# Fitting a minibinder to the response regulator PilR

How do you hold on to a surface that is partly oily and partly charged? That was the problem posed by this site on PilR, an NtrC-family two-component response regulator from Gammaproteobacteria. It offered a tryptophan and a patch of small nonpolar residues amid lysines, arginines and acids. Covering nonpolar surface generally pays, but a charge taken out of water needs something in return.

Our target had this sequence: MAKSTILVVDDSPPLLDDLKRVAEKASGGDVIRAQSAQEAKELIPEHDFDLVITDLRMETEEAGMDVLVAAKEKDWTTQVILVTAFGKPGETGPAAIAKGAYDYVDRNAPGNYLKRLKQIIGPALARREKKRQEEGSKLE

We began with this helical minibinder of 80 residues: MSEREESIRFLSRIYGLPYDDVAAAFDDGEAYYLANGSTSDALEEVPDGLSPEQRRRFLALRDIREDARRFEAYQRAAAR

Modelled complex:
Amino acid sequence: MAKSTILVVDDSPPLLDDLKRVAEKASGGDVIRAQSAQEAKELIPEHDFDLVITDLRMETEEAGMDVLVAAKEKDWTTQVILVTAFGKPGETGPAAIAKGAYDYVDRNAPGNYLKRLKQIIGPALARREKKRQEEGSKLE
Amino acid sequence: MSEREESIRFLSRIYGLPYDDVAAAFDDGEAYYLANGSTSDALEEVPDGLSPEQRRRFLALRDIREDARRFEAYQRAAAR
Repeated sequence: MAKSTILVVDDSPPLLDDLKRVAEKASGGDVIRAQSAQEAKELIPEHDFDLVITDLRMETEEAGMDVLVAAKEKDWTTQVILVTAFGKPGETGPAAIAKGAYDYVDRNAPGNYLKRLKQIIGPALARREKKRQEEGSKLE
Repeated sequence: MSEREESIRFLSRIYGLPYDDVAAAFDDGEAYYLANGSTSDALEEVPDGLSPEQRRRFLALRDIREDARRFEAYQRAAAR
């Protein structure tokens, strides 16, 4: 029905371009780019993002967690996927999930992480839509 | 402070709910996963007649239980 609006966040321009292309292909929606957690935090209040895909390490070692926090503070039904090459195996991913992230993707895991992202974007958008409808269905 | 406790404090702040309510919901979600091996369950329908505040509280606590189930599932997968 309505097009999805997705934020992709990564401070590496080639990696950011990869995220944008995958998100566009998987969703058919509008994809906005941010090159830092600070830029993402400035954009989040200005849009109704359905999904945020953010790298972990940018300005700081856990800048992507700041993006997760900002998105959830604005709208807890917004889904967030964390992408990382620098997190501690077995600890960073679960920590993001415990704070409400939809999923995390390890850039260094065997296989192609962009294919993993392509597989999970649709389900993430579906979860967003369900939760948004539930939150709004009896507010009138 | 453990990763789990930090996450519960964060969720308490995000949803505007008392720490103990969030911790209980988180415990329930983890327990559900450990008992059933599933991150999903039968959909909890939103009760009729809730005030806007009561509805928001219900949805928040349900969301926390879902997150805790996924957290436990990822913990188990990571331990392999």

Every structure here was predicted, and every verdict on binding was drawn from those predictions without any measurement.

In the starting model, the binder's first helix lay against target V69, K72, E73, W76, A98 and K99. Its third helix ran from the target's charged R127, K131 and E134 to the nonpolar P94 and I97. A script chose the mutations, building each candidate on the best design so far.

## 1. F10I

Our first mutation, F10I, was predicted to be helpful. In the binder's first helix, phenylalanine had rested against target V69 and K99, and isoleucine kept both partners, while binder Y74 lost touch with target Y104. A compact, branched side chain may have fitted more comfortably, though the contacts alone did not explain the gain. We carried I10 forward.

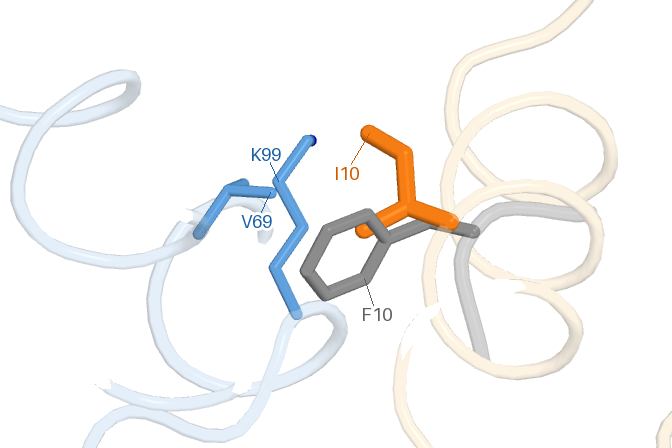
F10I is shown with the old side chain in gray, the new one in orange, and target V69 and K99 in blue. The close-ups each come from a single predicted structure, whose polar contacts are dashed; only those that persist from model to model count as bonds in the text.

## 2. E6F/Y15F/R62D/D67E

With E6F/Y15F/R62D/D67E, the candidate was far less likely to bind, by the model, and was dropped. It could not be placed reliably on the target. Previously, binder Y15 had leaned on target W76 and binder R62 had paired with target E134, while the other mutated residues only grazed the surface. Aspartate at 62 would have set acid against acid, a plausible cost that these combined changes could not isolate.

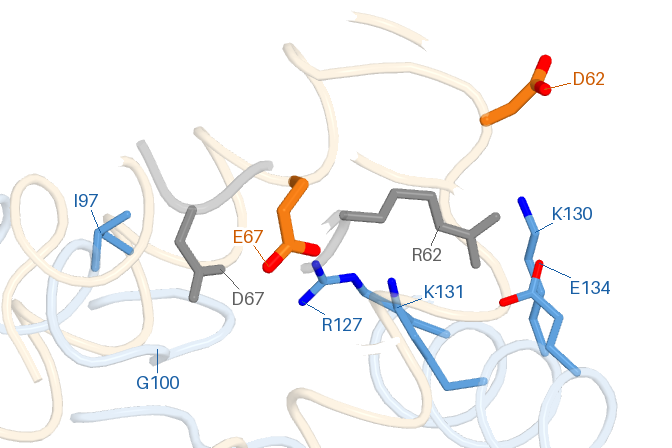
R62D and D67E are overlaid on the earlier pose, near target G100, R127, K131 and E134.

## 3. R55Q/R56K/R70L/A78I

R55Q/R56K/R70L/A78I was computed to be strongly unfavorable. Consider what those third-helix arginines had been doing. Binder R55 had hydrogen-bonded to the backbone of target E134, R56 had engaged target W76 and E135, and R70 had reached the backbone of target A101 and Y102. Their replacements lost these polar links. Added packing, including binder I78 against target P94, apparently could not compensate, so the arginines stayed.

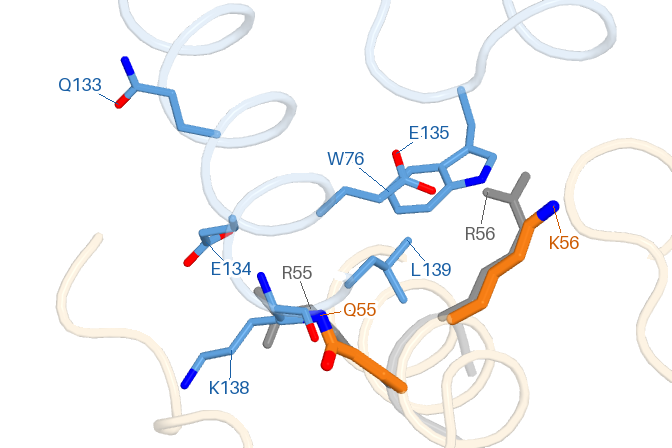
R55Q and R56K appear beside target W76, E134, E135, K138 and L139.

## 4. I14Q

On its own, I14Q was predicted to destabilize the complex severely. Binder I14, in the first helix, had lain against target K72, and with glutamine there no dependable arrangement emerged. Remember that lysine carries its charge on a long hydrocarbon stem. Isoleucine's nonpolar bulk probably suited that stem better than an amide did, and we kept it.

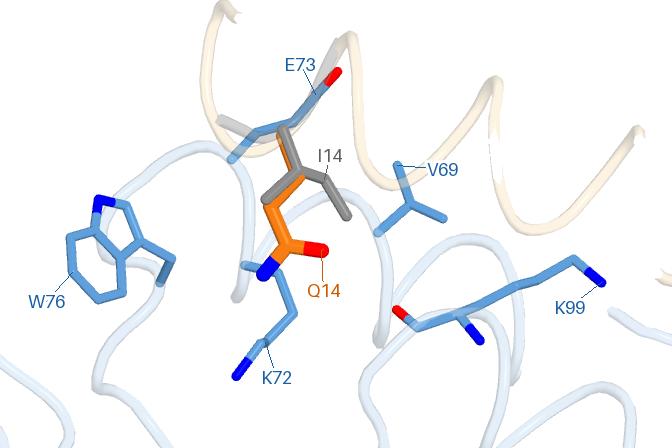
I14Q is superimposed on the earlier pose, among target V69, K72, E73 and W76.

## 5. S7Q/I14D/D48Y/A78N

Next came S7Q/I14D/D48Y/A78N, predicted to be very harmful and likewise discarded. The model left the binder's position uncertain. Its small S7 and A78 had sat against target A98 and G90, respectively, and loop residue D48 had lacked a lasting partner. Losing I14 again was an obvious suspect, especially with an acid arriving near target E73, but crowding at binder position 7 could also have contributed.

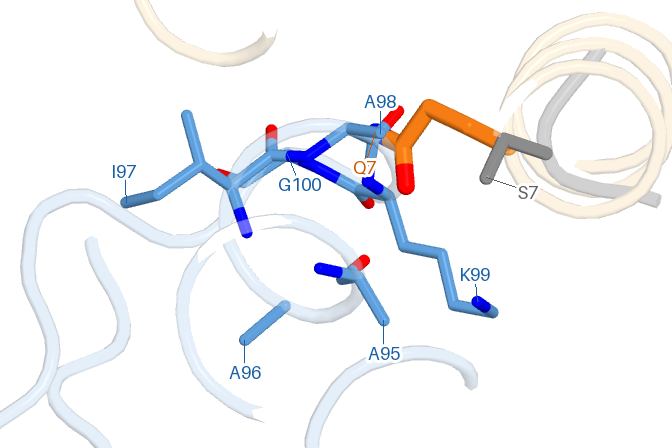
S7Q is mapped onto the earlier pose alongside target A95 through G100.

## 6. R13H/P52W/R55W/Q75W

By the model, R13H/P52W/R55W/Q75W made binding much less likely. No trustworthy complex remained to inspect, and we set the candidate aside. Binder R13 had formed a salt bridge with target E73, R55 had held the backbone of target E134, and Q75 had touched target P94. Binder P52 had made no regular contact. Trading long polar side chains for rings may have sacrificed both pairing and fit.

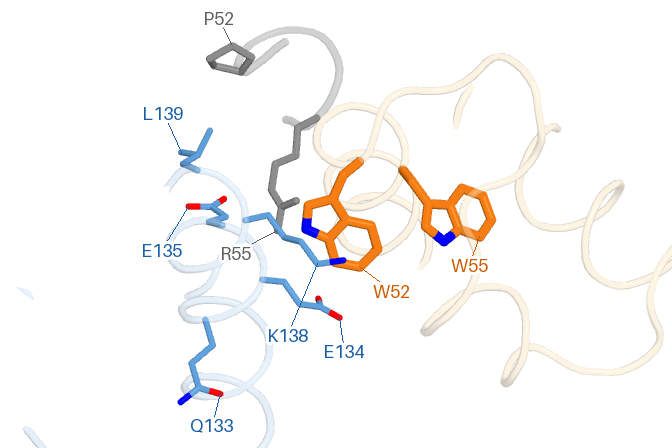
R55W and P52W are placed on the earlier pose near target E134, K138 and L139.

## 7. L11M/R13E/D48G/L59G

The combination L11M/R13E/D48G/L59G was computed to be highly unfavorable, with no convincing placement, and was not kept. Binder L11 had rested on target K99, and binder L59 on target W76, E134 and E135. Glycine at 59 removed that side chain and may have loosened the third helix, while R13E would have confronted target E73 with a like charge. The blame could not be divided.

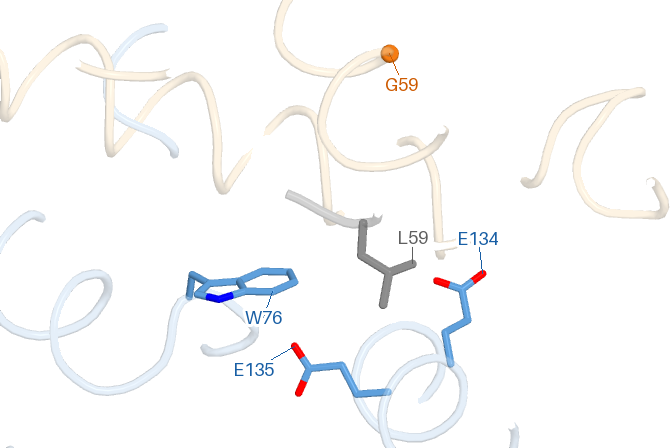
L59G is laid over the earlier pose beside target W76, E134 and E135.

## 8. A78R

A78R was predicted to be harmless, though no real help. Near the end of the binder's third helix, arginine preserved alanine's contact with target G90 and added a hydrogen bond to its backbone. Why no gain? Perhaps the bond only repaid the cost of restraining a flexible, well-hydrated side chain. Alanine stayed.

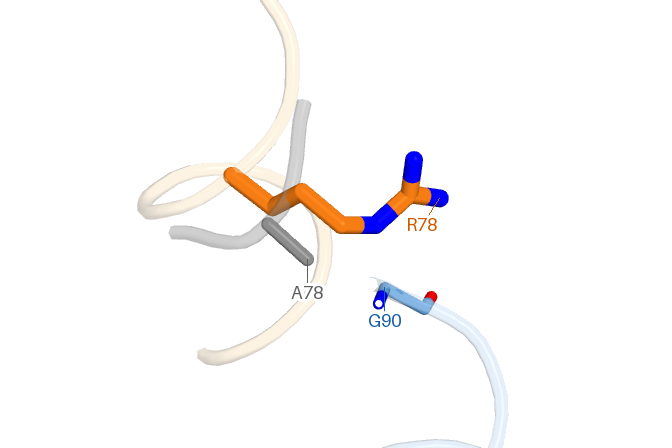
A78R is shown next to target G90.

## 9. F71V

The mutation F71V was computed to be roughly neutral. In the third helix, phenylalanine had covered target P94 and A98, whereas valine met target I97 and A98. Binder R70 also lost its hydrogen bond to target A101. This patch seemed to accept more than one nonpolar shape, but without a gain we retained F71.

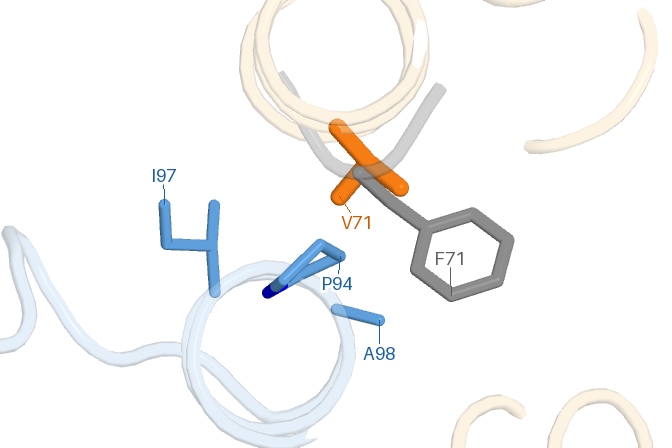
F71V faces target P94, I97 and A98.

## 10. L11F/I14V/P52K/Y74Q

Together, L11F/I14V/P52K/Y74Q were predicted to destabilize the complex greatly, and none was adopted. Binder F11 and V14 kept their old partners and added target G100 and E73, respectively, while binder K52 merely brushed the target's tail. Binder Q74 lost tyrosine's hydrogen bond to target D103, and binder F26 and L59 parted from target A98 and W76. New contacts evidently did not guarantee a better fit.

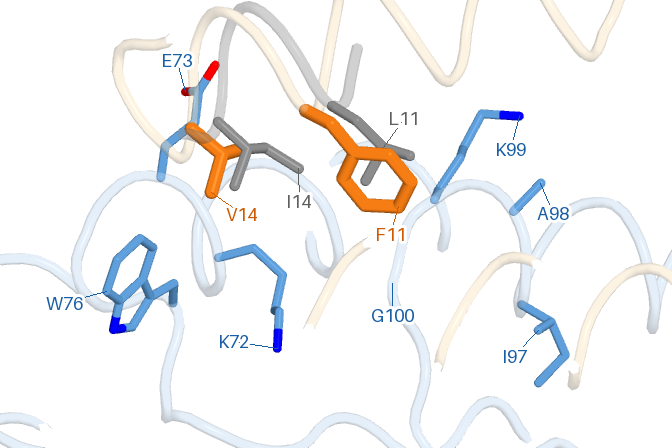
I14V and L11F are drawn with target K72, E73, K99 and G100.

## 11. Y74R

Y74R was predicted to stabilize the complex. Like tyrosine, this third-helix arginine lay across target P94 and I97, but it turned the hydrogen bond with target D103 into a salt bridge. That pairing plausibly outweighed the nearby positive charge of target R116. Contacts around target W76 also rearranged, with binder A60 and the I14 backbone replacing L59 and D63. This became the best design so far.

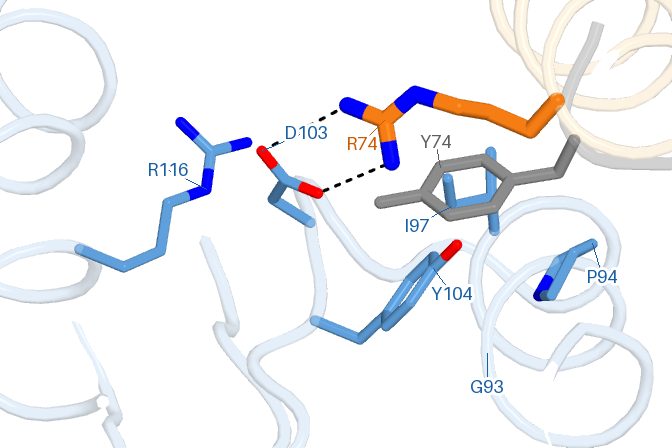
Y74R is seen among target P94, I97, D103 and R116.

## 12. D67I/F71Y/Q75L/R80Q

D67I/F71Y/Q75L/R80Q was computed to be favorable. Binder position 67 exchanged a salt bridge with target R127 for nonpolar contact with target A98 and G100. Binder Y71 kept a ring against target P94 and A98, binder L75 settled onto that proline where glutamine had only skimmed it, and Q80 stayed clear of the target. Fuller coverage of the nonpolar patch was a likely explanation, although no single mutation could claim the credit. We carried all four forward.

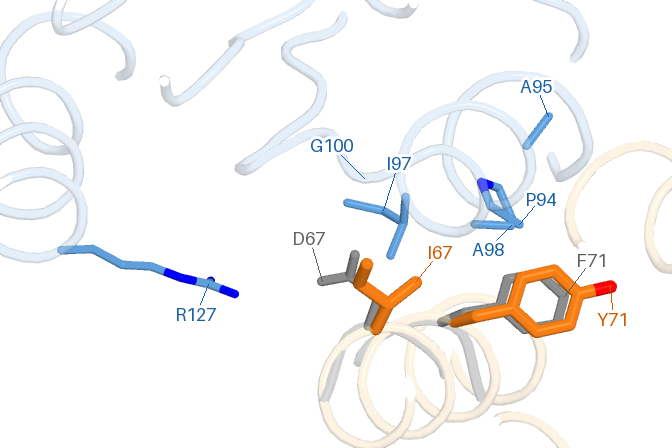
F71Y and D67I appear with target P94, A98, G100 and R127.

## 13. I10W/A60N/I64L/R74Y

The candidate bearing I10W/A60N/I64L/R74Y was much less likely to bind, by the model, and went no further. Binder W10 spread onto target K72 and E73 and hydrogen-bonded to the backbone of target K99, but binder E3 and L11 lost their hold on that lysine. Binder N60 scarcely reached target W76, L64 lay outside the interface, and Y74 gave up the salt bridge to target D103. Tryptophan may have displaced its neighbors, compounding the reversal at 74.

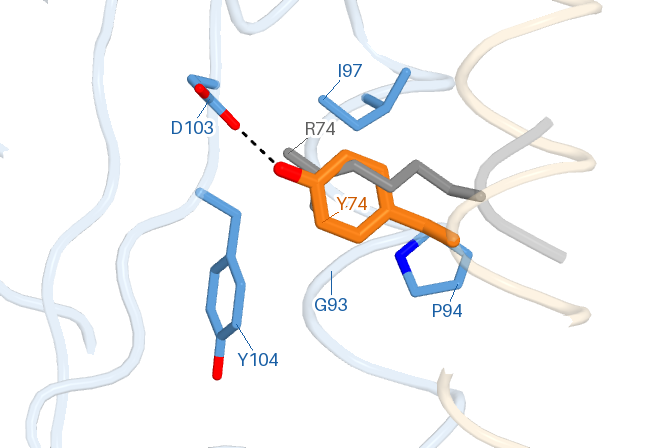
R74Y is pictured with target P94, I97, D103 and Y104.

## 14. L11F

Tried alone, L11F was predicted to be very harmful. Leucine in the first helix had touched target K99, and phenylalanine also reached target A98 and G100. Binder E3 and S7 even gained contacts with target A98, so the contacts did not explain the result. Possibly the rigid ring strained the seating of the helix. We kept leucine.

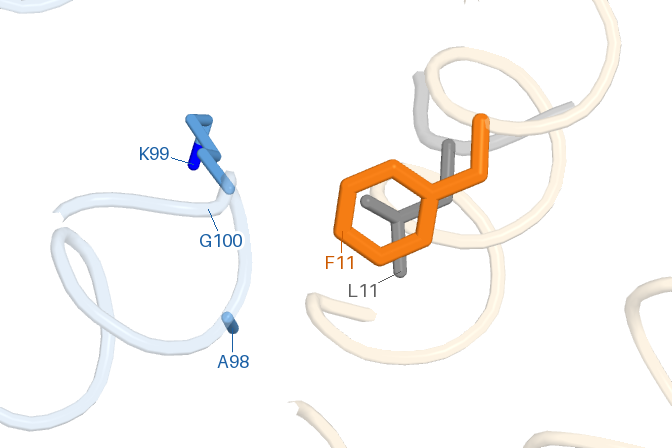
L11F sits beside target A98, K99 and G100.

## 15. I10M/R13Q/R55E/R62K

A large destabilization was predicted for I10M/R13Q/R55E/R62K. The binder shifted, and its M10 retained target K99 but lost V69. Binder positions 13, 55 and 62 all disengaged, abandoning their links to target E73 and E134. Even lysine, with its charge intact, did not keep the salt bridge at 62 in this setting. The arginines may have helped hold both helices in register, and we left this candidate behind.

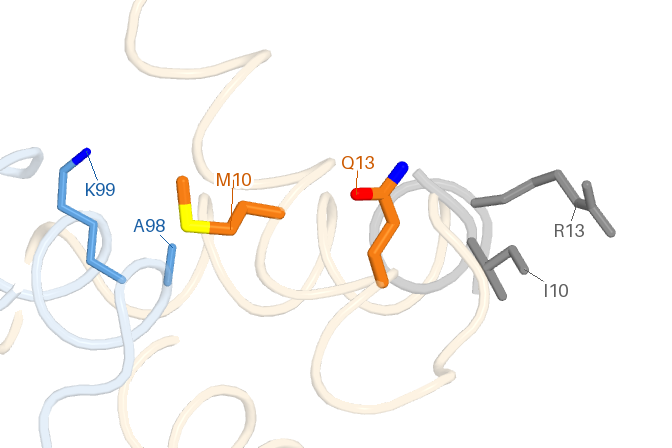
I10M and R13Q are shown near target A98 and K99, with the old binder overlaid on the new pose.

## 16. L43G

L43G left the design about as likely to bind, by the model. Neither leucine nor glycine at this binder loop position made sustained contact with the target, which probably explained the indifference. The mutation was not carried forward.

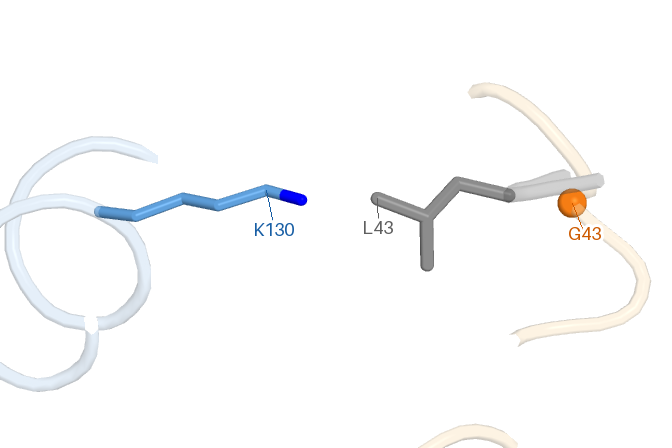
L43G is displayed with target K130.

## 17. Q54E/A60N/I67D/R74Y

Q54E/A60N/I67D/R74Y was computed to be strongly unfavorable and was rejected. Binder E54 stayed off the interface, and N60 still touched target W76. Binder D67 recovered its salt bridge to target R127 but surrendered the packing against target A98 and G100. Binder Y74 hydrogen-bonded to target D103 and R116 in place of arginine's ion pair. These exchanges seemed poor trades, though their separate costs were unknown.

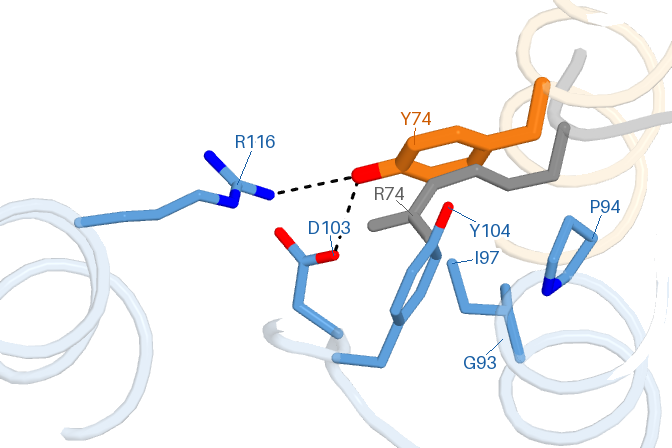
R74Y is viewed against target P94, I97, D103, Y104 and R116.

## What PilR asked of a binder

The best design overall was candidate 12, carrying F10I/D67I/F71Y/Y74R/Q75L/R80Q. By the model, it was far more likely to bind than the starting design, and its interface was predicted with confidence.

Its sequence was: MSEREESIRILSRIYGLPYDDVAAAFDDGEAYYLANGSTSDALEEVPDGLSPEQRRRFLALRDIREIARRYEARLRAAAQ

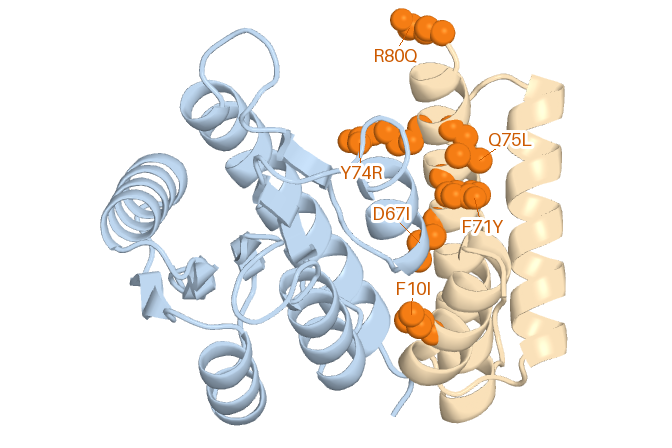
The whole final complex is shown with the target in pale blue, the binder in pale orange, and side chains that differ from the start as orange spheres.

So what did the predictions favor? On the binder's first helix, they favored medium-sized aliphatic side chains, with I10, L11 and I14 against target V69, K99 and K72. Single mutations argued for avoiding phenylalanine at 10 or 11 and glutamine at 14.

On the third helix, they favored arginine at 74, which covered target P94 and I97 while pairing with D103. Around it, binder I67, Y71 and L75 covered the target's patch from P94 to G100, although their predicted benefit was seen only as a group. Binder Y15, R56 and A60 gathered around target W76.

The favored design also kept its polar links: binder R13 to target E73, binder R55, R56 and R62 to target E134 and E135, binder D63 and E66 to the target's basic R127 and K131 region, and binder R70 to the backbone of target Y102. Candidates that replaced these arginines were all predicted to fare much worse, though always with several mutations at once. Overall, the predictions favored snug nonpolar packing bordered by complementary charges, and gave no reason to add bulk merely to touch more of the target.